Biochemist: The target is elongation factor 1-beta from Methanomicrobiaceae: MGDVAVIFKVMPESPEVDLEALKATIKELLPGTQDIQVEPIGFGLSALKMIIVVPDGEGTPEDAEASLKAIEGVESAEIESVTLT

The starting binder is a nanobody: AVQLQASGGGFVQPGGSLRLSCAASGFSFRYFGTGWFRQAPGKEREFVSAILAKDGSTYYADSVKGRFTISRDNSKNTVYLQMNSLRAEDTATYYCARNKKWDSDLMSDEDEYVVWGQGTQVTVSS

The two are predicted to dock like this:
């Protein structure tokens, strides 16, 4: 029994979204959050690439996805990988 | 607890059909791929079929292509293996297993699977 590492790519709604505030909100809502990197994608817009680690058997990748999508200022949250560690 | 339960095995005449089920608890097949493997007495366990979590892409061993169909029902958290045109050489214990990844390039590789169900016996009598 191990942990599940989930990598998300989070797209803000616009270049005007405060990325530092968004990162703080994510860390507050998702206690398994390990790392959040800002990836410039052009036209003033940046994506957040993040890793969340949760215990296997808790069903938490689905909960994390829903929580991210519900945050104000988030356009989309897309899973890039799920791996048992 | 993370568990897989394989079921649906039985006795069937050559040319017959069976549908195997693999029900999961403690995780969702939305996030982890699923594979079917089989082992006949005196033989090594071999890959049969798999379905990728990311996009539902399906994979089959050459020996079962065109006869077996894998499918997934996420609302029931269950993966199925429809086995048609069964042959005596399909006789084996069939196991379902959870792949450690959502999007694996190695779906036929037994070492990529970390949770295994109890087997279900399929016997094709001639």
């Amino acid at each position: 029994m191990g942990d599940v590492a989930v990598i998300f790519k989070v797209m803000p709604e616009s270049p005007e979204v405060d990325l530092e505030a968004l990162k703080a909100t994510i860390k507050e809502l998702l206690p398994g959050t390990q790392d959040i990197q800002v990836e410039p994608i052009g036209f003033g817009l940046s994506a957040l690439k993040m890793i969340i680690v949760v215990p296997d058997g808790e069903g938490t990748p689905e909960d994390a996805e829903a929580s991210l999508k519900a945050i104000e200022g988030v356009e989309s949250a897309e899973i890039e990988s799920v791996t048992l560690t | 607890a993370v568990q897989l339960q394989a079921s649906g095995g039985g006795f069937v005449q050559p040319g017959g059909s069976l549908r195997l089920s693999c029900a999961a608890s403690g995780f969702s097949f939305r996030y982890f791929g699923t594979g079917w493997f089989r082992q006949a007495p005196g033989k090594e366990r071999e890959f049969v079929s798999a379905i990728l979590a990311k996009d539902g892409s399906t994979y089959y061993a050459d020996s079962v292509k065109g006869r077996f169909t894998i499918s997934r029902d996420n609302s029931k958290n269950t993966v199925y293996l429809q086995m048609n045109s069964l042959r005596a050489e399909d006789t084996a214990t069939y196991y379902c297993a959870r792949n450690k990844k959502w999007d694996s390039d190695l779906m036929s590789d037994e070492d990529e699977y970390v949770v295994w169900g109890q087997g279900t016996q399929v016997t094709v009598s001639s």

Where do they meet?

Structural biologist: Every structure and binding outcome here is predicted rather than measured. Numbering runs sequentially along each chain, without an antibody scheme.

The target offers a strand surface (V4 and I79 through L84), a loop (D56 through G59) and a helix bearing P61, E62 and E65. The binder's CDR1 loop spans helix and strands with R30, Y31 and F32. Its CDR3 loop follows the strand around target V82 and reaches D56.

Biochemist: Suppose the first step swaps binder G to L at position 26 and W to N at 102. What happens to binding?

Structural biologist: Predicted binding decreases against the parent sequence, meaning the best design so far. G26 only grazes target G57, but W102 lies across target I79 through V82 and shares a backbone hydrogen bond with V82. Asparagine would cover much less surface, though the variant has no reliable pose and neither swap is isolated.

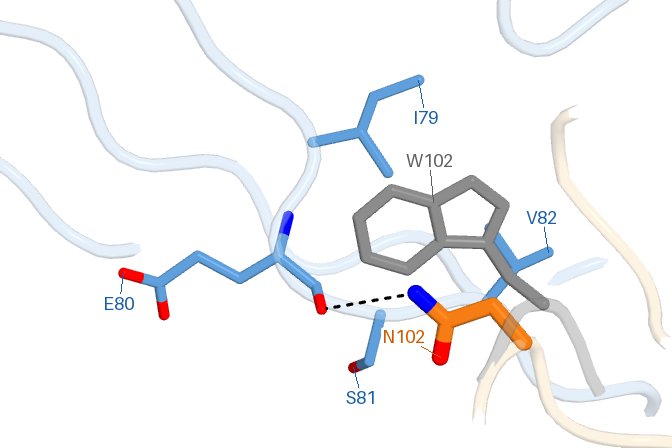
W to N at 102 beside target I79 through V82, with the old side chain gray, the new one orange and target residues blue. The close-ups each come from a single predicted structure, whose polar contacts are dashed; some don't hold up in repeat predictions, and the text doesn't count them.

Biochemist: Where does G to A at 26 with R to S at 30 land relative to the parent sequence?

Structural biologist: Below it, in the prediction. R30 forms salt bridges with target E62 and E65, which short, neutral serine cannot replace. That may be the cost, but the new contacts are uncertain and alanine could contribute.

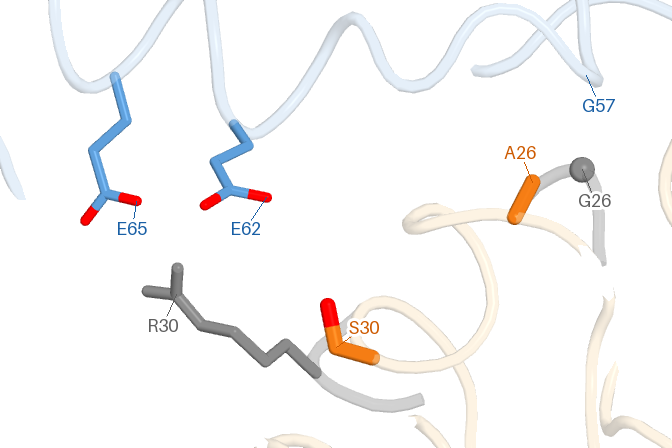
R to S at 30 and G to A at 26, overlaid on the parent pose near target G57, E62 and E65.

Biochemist: What follows from W to Y at 102 alone?

Structural biologist: Decline, as modelled. No dependable pose emerges. Tyrosine is still aromatic, so I infer that the target strand favors tryptophan's broader double ring.

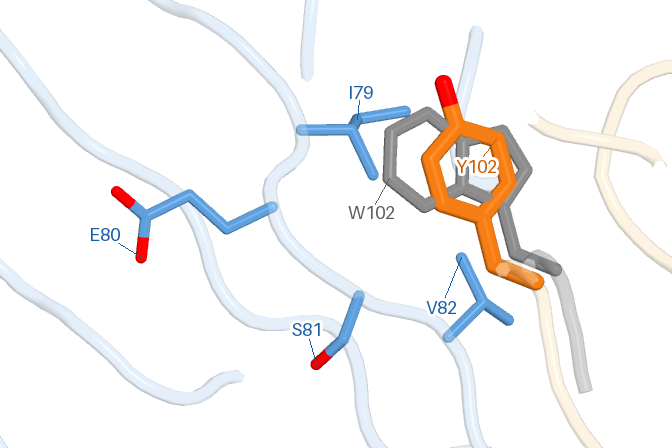
W to Y at 102 beside target I79 through V82.

Biochemist: Would you expect Y to I at 31 to help engagement?

Structural biologist: No, it is predicted to hinder it. Y31 rests against target P61, E62, I79 and V82 and hydrogen bonds to E65. Isoleucine branches close to the backbone and may fit poorly between helix and strand, though its placement is unresolved.

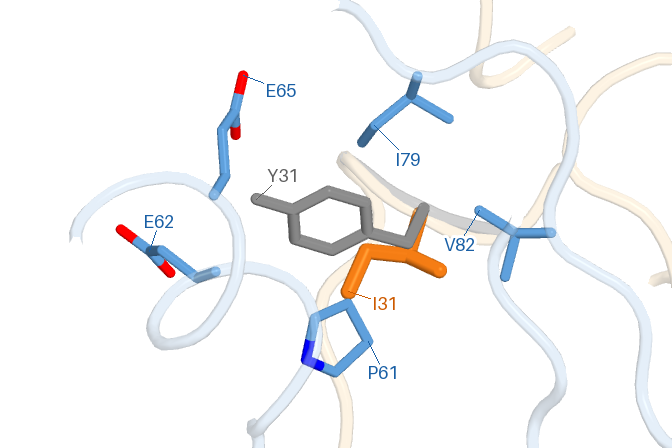
Y to I at 31, overlaid on the parent pose among target P61, E62, E65, I79 and V82.

Biochemist: Does R to Y at 30 with K to W at 101 damage the interface?

Structural biologist: Yes, predicted binding suffers. Tyrosine removes the charge facing the target's acidic helix, and tryptophan adds bulk where K101 meets target T83. Either could matter, and there is no trustworthy pose to consult.

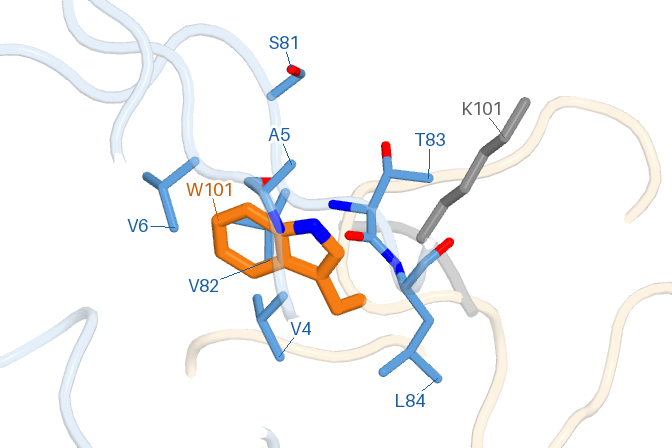
K to W at 101, overlaid on the parent pose near target V4 through V6 and S81 through L84.

Biochemist: How does F to W at 32 with K to R at 101 change affinity?

Structural biologist: It is expected to lower it. F32 nestles against target V4, V82 and L84, a hydrophobic patch that tryptophan might overfill. Arginine keeps the charge at 101 but alters the shape. The variant cannot be placed reliably, so both remain suspects.

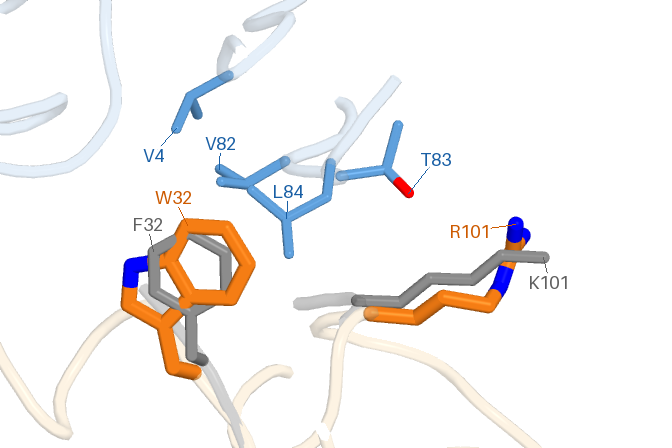
F to W at 32 and K to R at 101 beside target V4, V82, T83 and L84.

Biochemist: Say the only swap is F to Y at 32. What happens?

Structural biologist: Computed binding decreases, and the pose becomes uncertain. Tyrosine adds only a hydroxyl, which suggests that this patch has little tolerance for extra polarity or size.

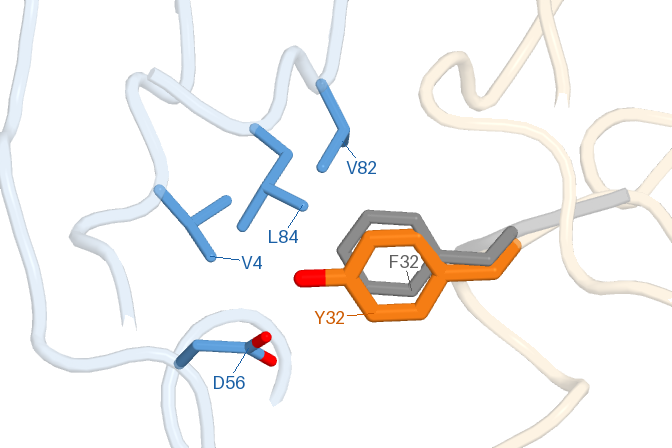
F to Y at 32 beside target V4, D56, V82 and L84.

Biochemist: Where does Y to E at 31 with R to Y at 98 land?

Structural biologist: Below the parent sequence, by prediction. R98 forms a salt bridge with target D56 and leans on L84. Tyrosine gives up that charge pairing, while glutamate at 31 would approach the target's acidic E62 and E65. Without a settled pose, both explanations are inferences.

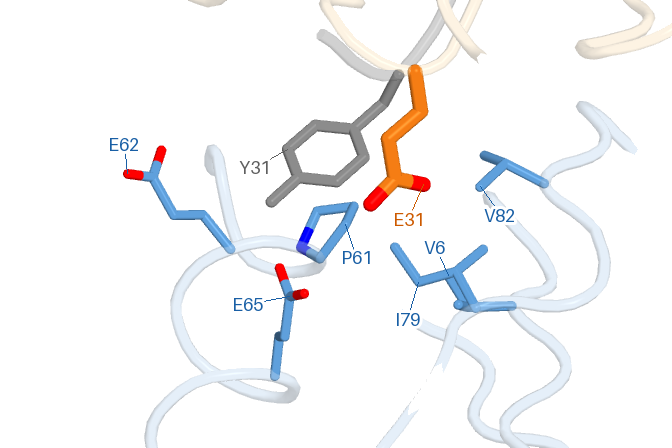
Y to E at 31, overlaid on the parent pose among target V6, P61, E62, E65, I79 and V82.

Biochemist: Give me a verdict on Y to M at 31.

Structural biologist: Improvement, as predicted, making this the parent sequence. M31 keeps contact with target P61, E62 and I79, but loses V82 and the hydrogen bond to E65. Binder G26 gains a backbone hydrogen bond with target E58, while binder V2 and K100 stop packing against target D56 and L84, respectively. Since isoleucine fares worse, hydrophobicity alone seems insufficient; methionine's flexible, unbranched chain may let CDR1 settle better.

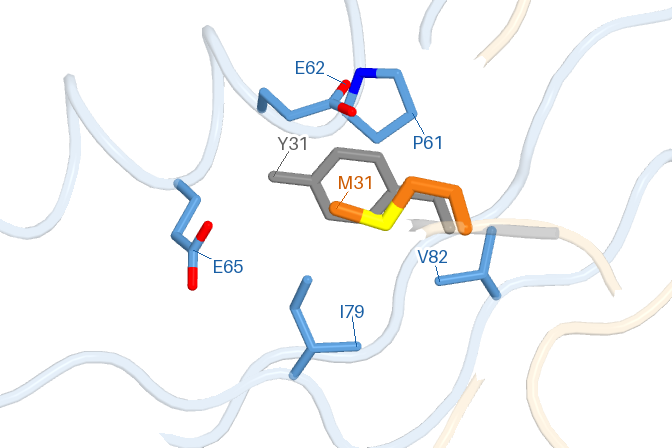
Y to M at 31 among target P61, E62, E65, I79 and V82.

Biochemist: Would R to I at 30 help this new parent sequence?

Structural biologist: No, modelled engagement falls sharply. R30 now pairs with target E62, and isoleucine cannot make that salt bridge. No clear pose remains, but this lone swap suggests that the helix favors a long, positive side chain.

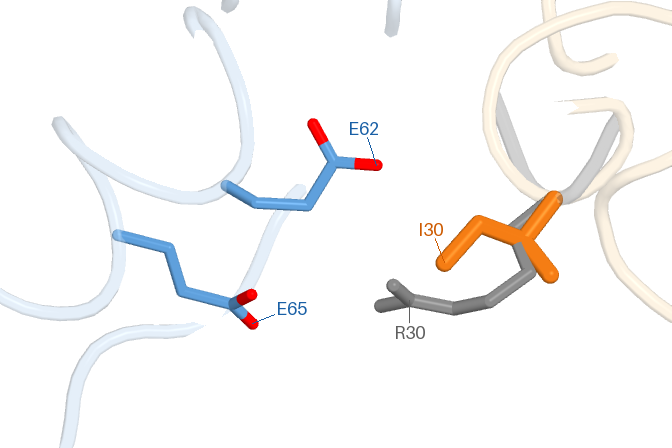
R to I at 30, overlaid on the parent pose beside target E62 and E65.

Biochemist: Does W to Y at 102 with V to P at 114 harm the interface?

Structural biologist: Yes, predicted binding suffers badly. W102 covers the target strand and V114 contacts target L84; their replacements cannot be located with confidence. Tyrosine at 102 is already unfavorable alone in the starting design, making it the likelier cause.

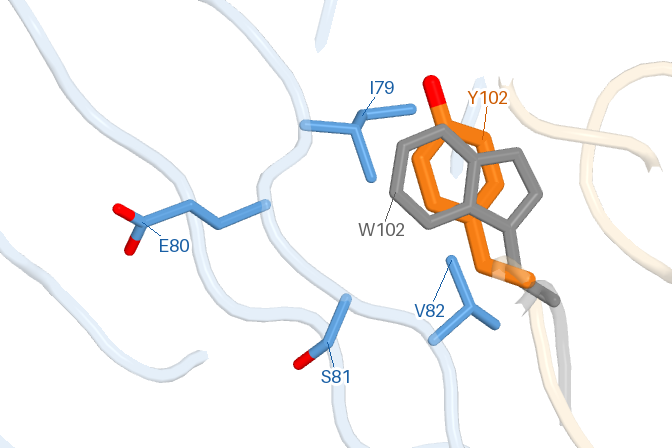
W to Y at 102 beside target I79, E80, S81 and V82.

Biochemist: How does F to Y at 27 with V to P at 114 change affinity?

Structural biologist: It raises predicted affinity, and both swaps carry forward. F27 brushes target E58, whereas Y27 brushes D56 and G57. P114 touches target L84 more lightly than valine does, and binder M31 regains target V82. Proline might steady the base of CDR3, but neither swap can take sole credit.

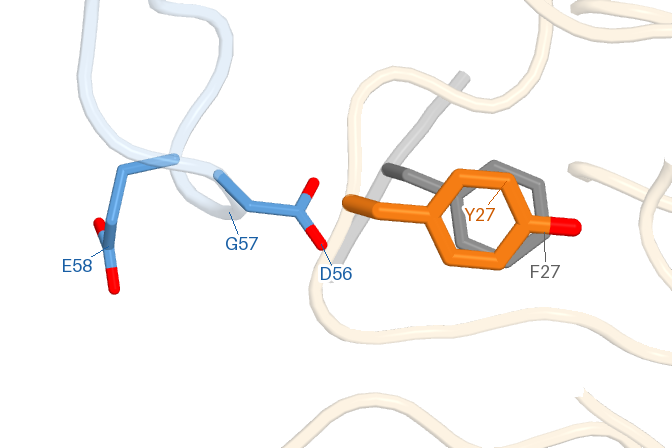
F to Y at 27 beside target D56, G57 and E58.

Biochemist: Suppose a step brings R to F at 30 and R to K at 98. What happens?

Structural biologist: Predicted binding drops steeply, leaving no credible pose. In this parent sequence, R30 rests against target E62, and R98 still pairs with target D56 and contacts L84. Phenylalanine removes a charge; lysine keeps one but lacks arginine's reach and flat, hydrogen-bonding tip. Either change could be responsible.

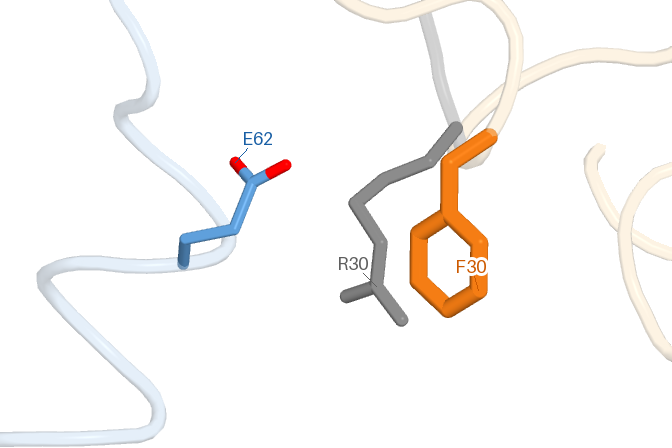
R to F at 30, overlaid on the parent pose beside target E62.

Biochemist: Where does Y to L at 27 with K to L at 100 rank?

Structural biologist: Far below the parent sequence, as computed. Y27 only skims the target loop, and K100 holds target L84 through a backbone hydrogen bond that leucine could also make. These contacts don't explain the drop, and the new ones are unresolved.

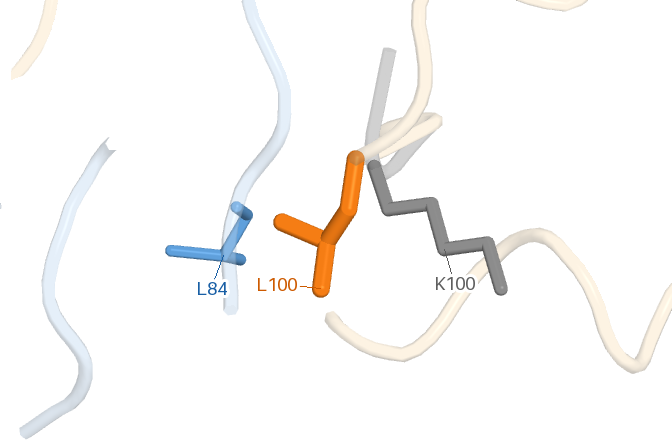
K to L at 100, overlaid on the parent pose beside target L84.

Biochemist: A verdict on T to N at 34 with M to V at 107?

Structural biologist: Improvement, by prediction, so both join the parent sequence. Position 34 in CDR1 and position 107 in CDR3 make no consistent target contact before or after. The contacts offer no explanation, though an effect on loop shape is possible.

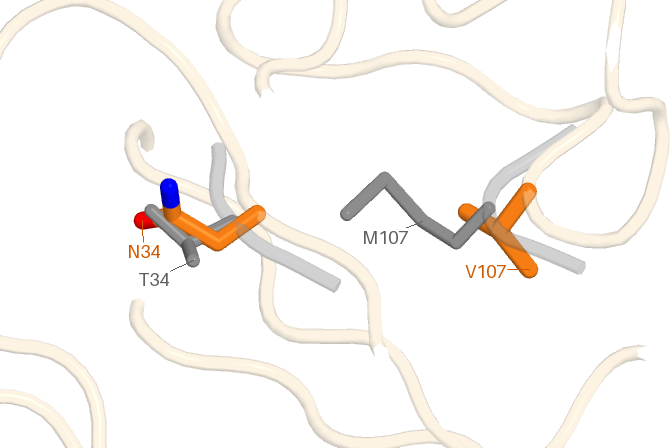
T to N at 34 and M to V at 107, with no target residue close enough to draw.

Biochemist: Would you expect Y to F at 27 with K to G at 101 to help?

Structural biologist: No, it is predicted to hinder engagement. F27 grazes target D56 through E58 just as Y27 does here. K101 packs against target T83, whereas G101 only brushes V82 and T83. Lost packing or a looser CDR3 could explain this, although the swaps are not separated.

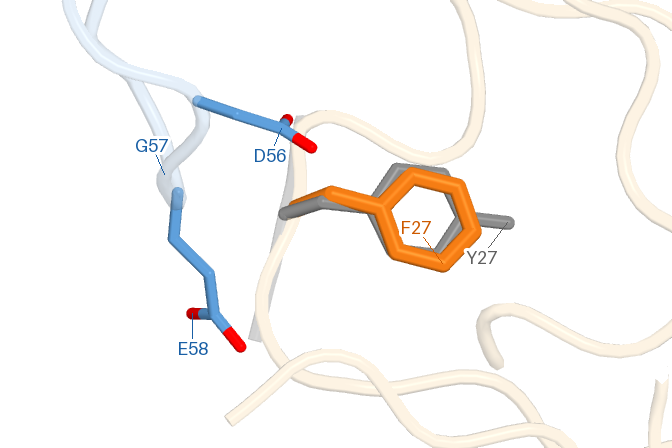
Y to F at 27 beside target D56, G57 and E58.

Biochemist: Which design ranks best overall?

Structural biologist: The one carrying Y27, M31, N34, V107 and P114, predicted to bind far better than the start and with a confidently modelled interface: AVQLQASGGGFVQPGGSLRLSCAASGYSFRMFGNGWFRQAPGKEREFVSAILAKDGSTYYADSVKGRFTISRDNSKNTVYLQMNSLRAEDTATYYCARNKKWDSDLVSDEDEYPVWGQGTQVTVSS

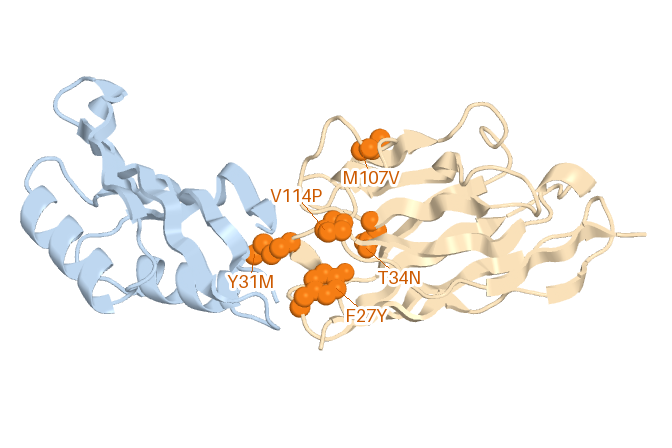
The whole final complex, with the target pale blue, the binder pale orange and side chains that differ from the start as orange spheres.

Biochemist: So what does this target want from a binder?

Structural biologist: The predictions favor hydrophobic packing flanked by salt bridges. That means flexible methionine at binder position 31 between helix and strand, phenylalanine at 32 against target V4, V82 and L84, and broad tryptophan at 102 along the strand. Arginines at 30 and 98 pair with target E62 and D56, while binder K101 and P114 rest against target T83 and L84.

Backbone hydrogen bonds join binder K100 and W102 to target L84 and V82. Binder G26 and S28 hold the target loop at E58 and G57, with S28 also reaching P61 and E62.

The single swaps argue against a smaller ring at 102, a hydroxyl at 32, and isoleucine at 30 or 31. Paired swaps suggest, less directly, leaving binder G26, R98, K100 and K101 alone.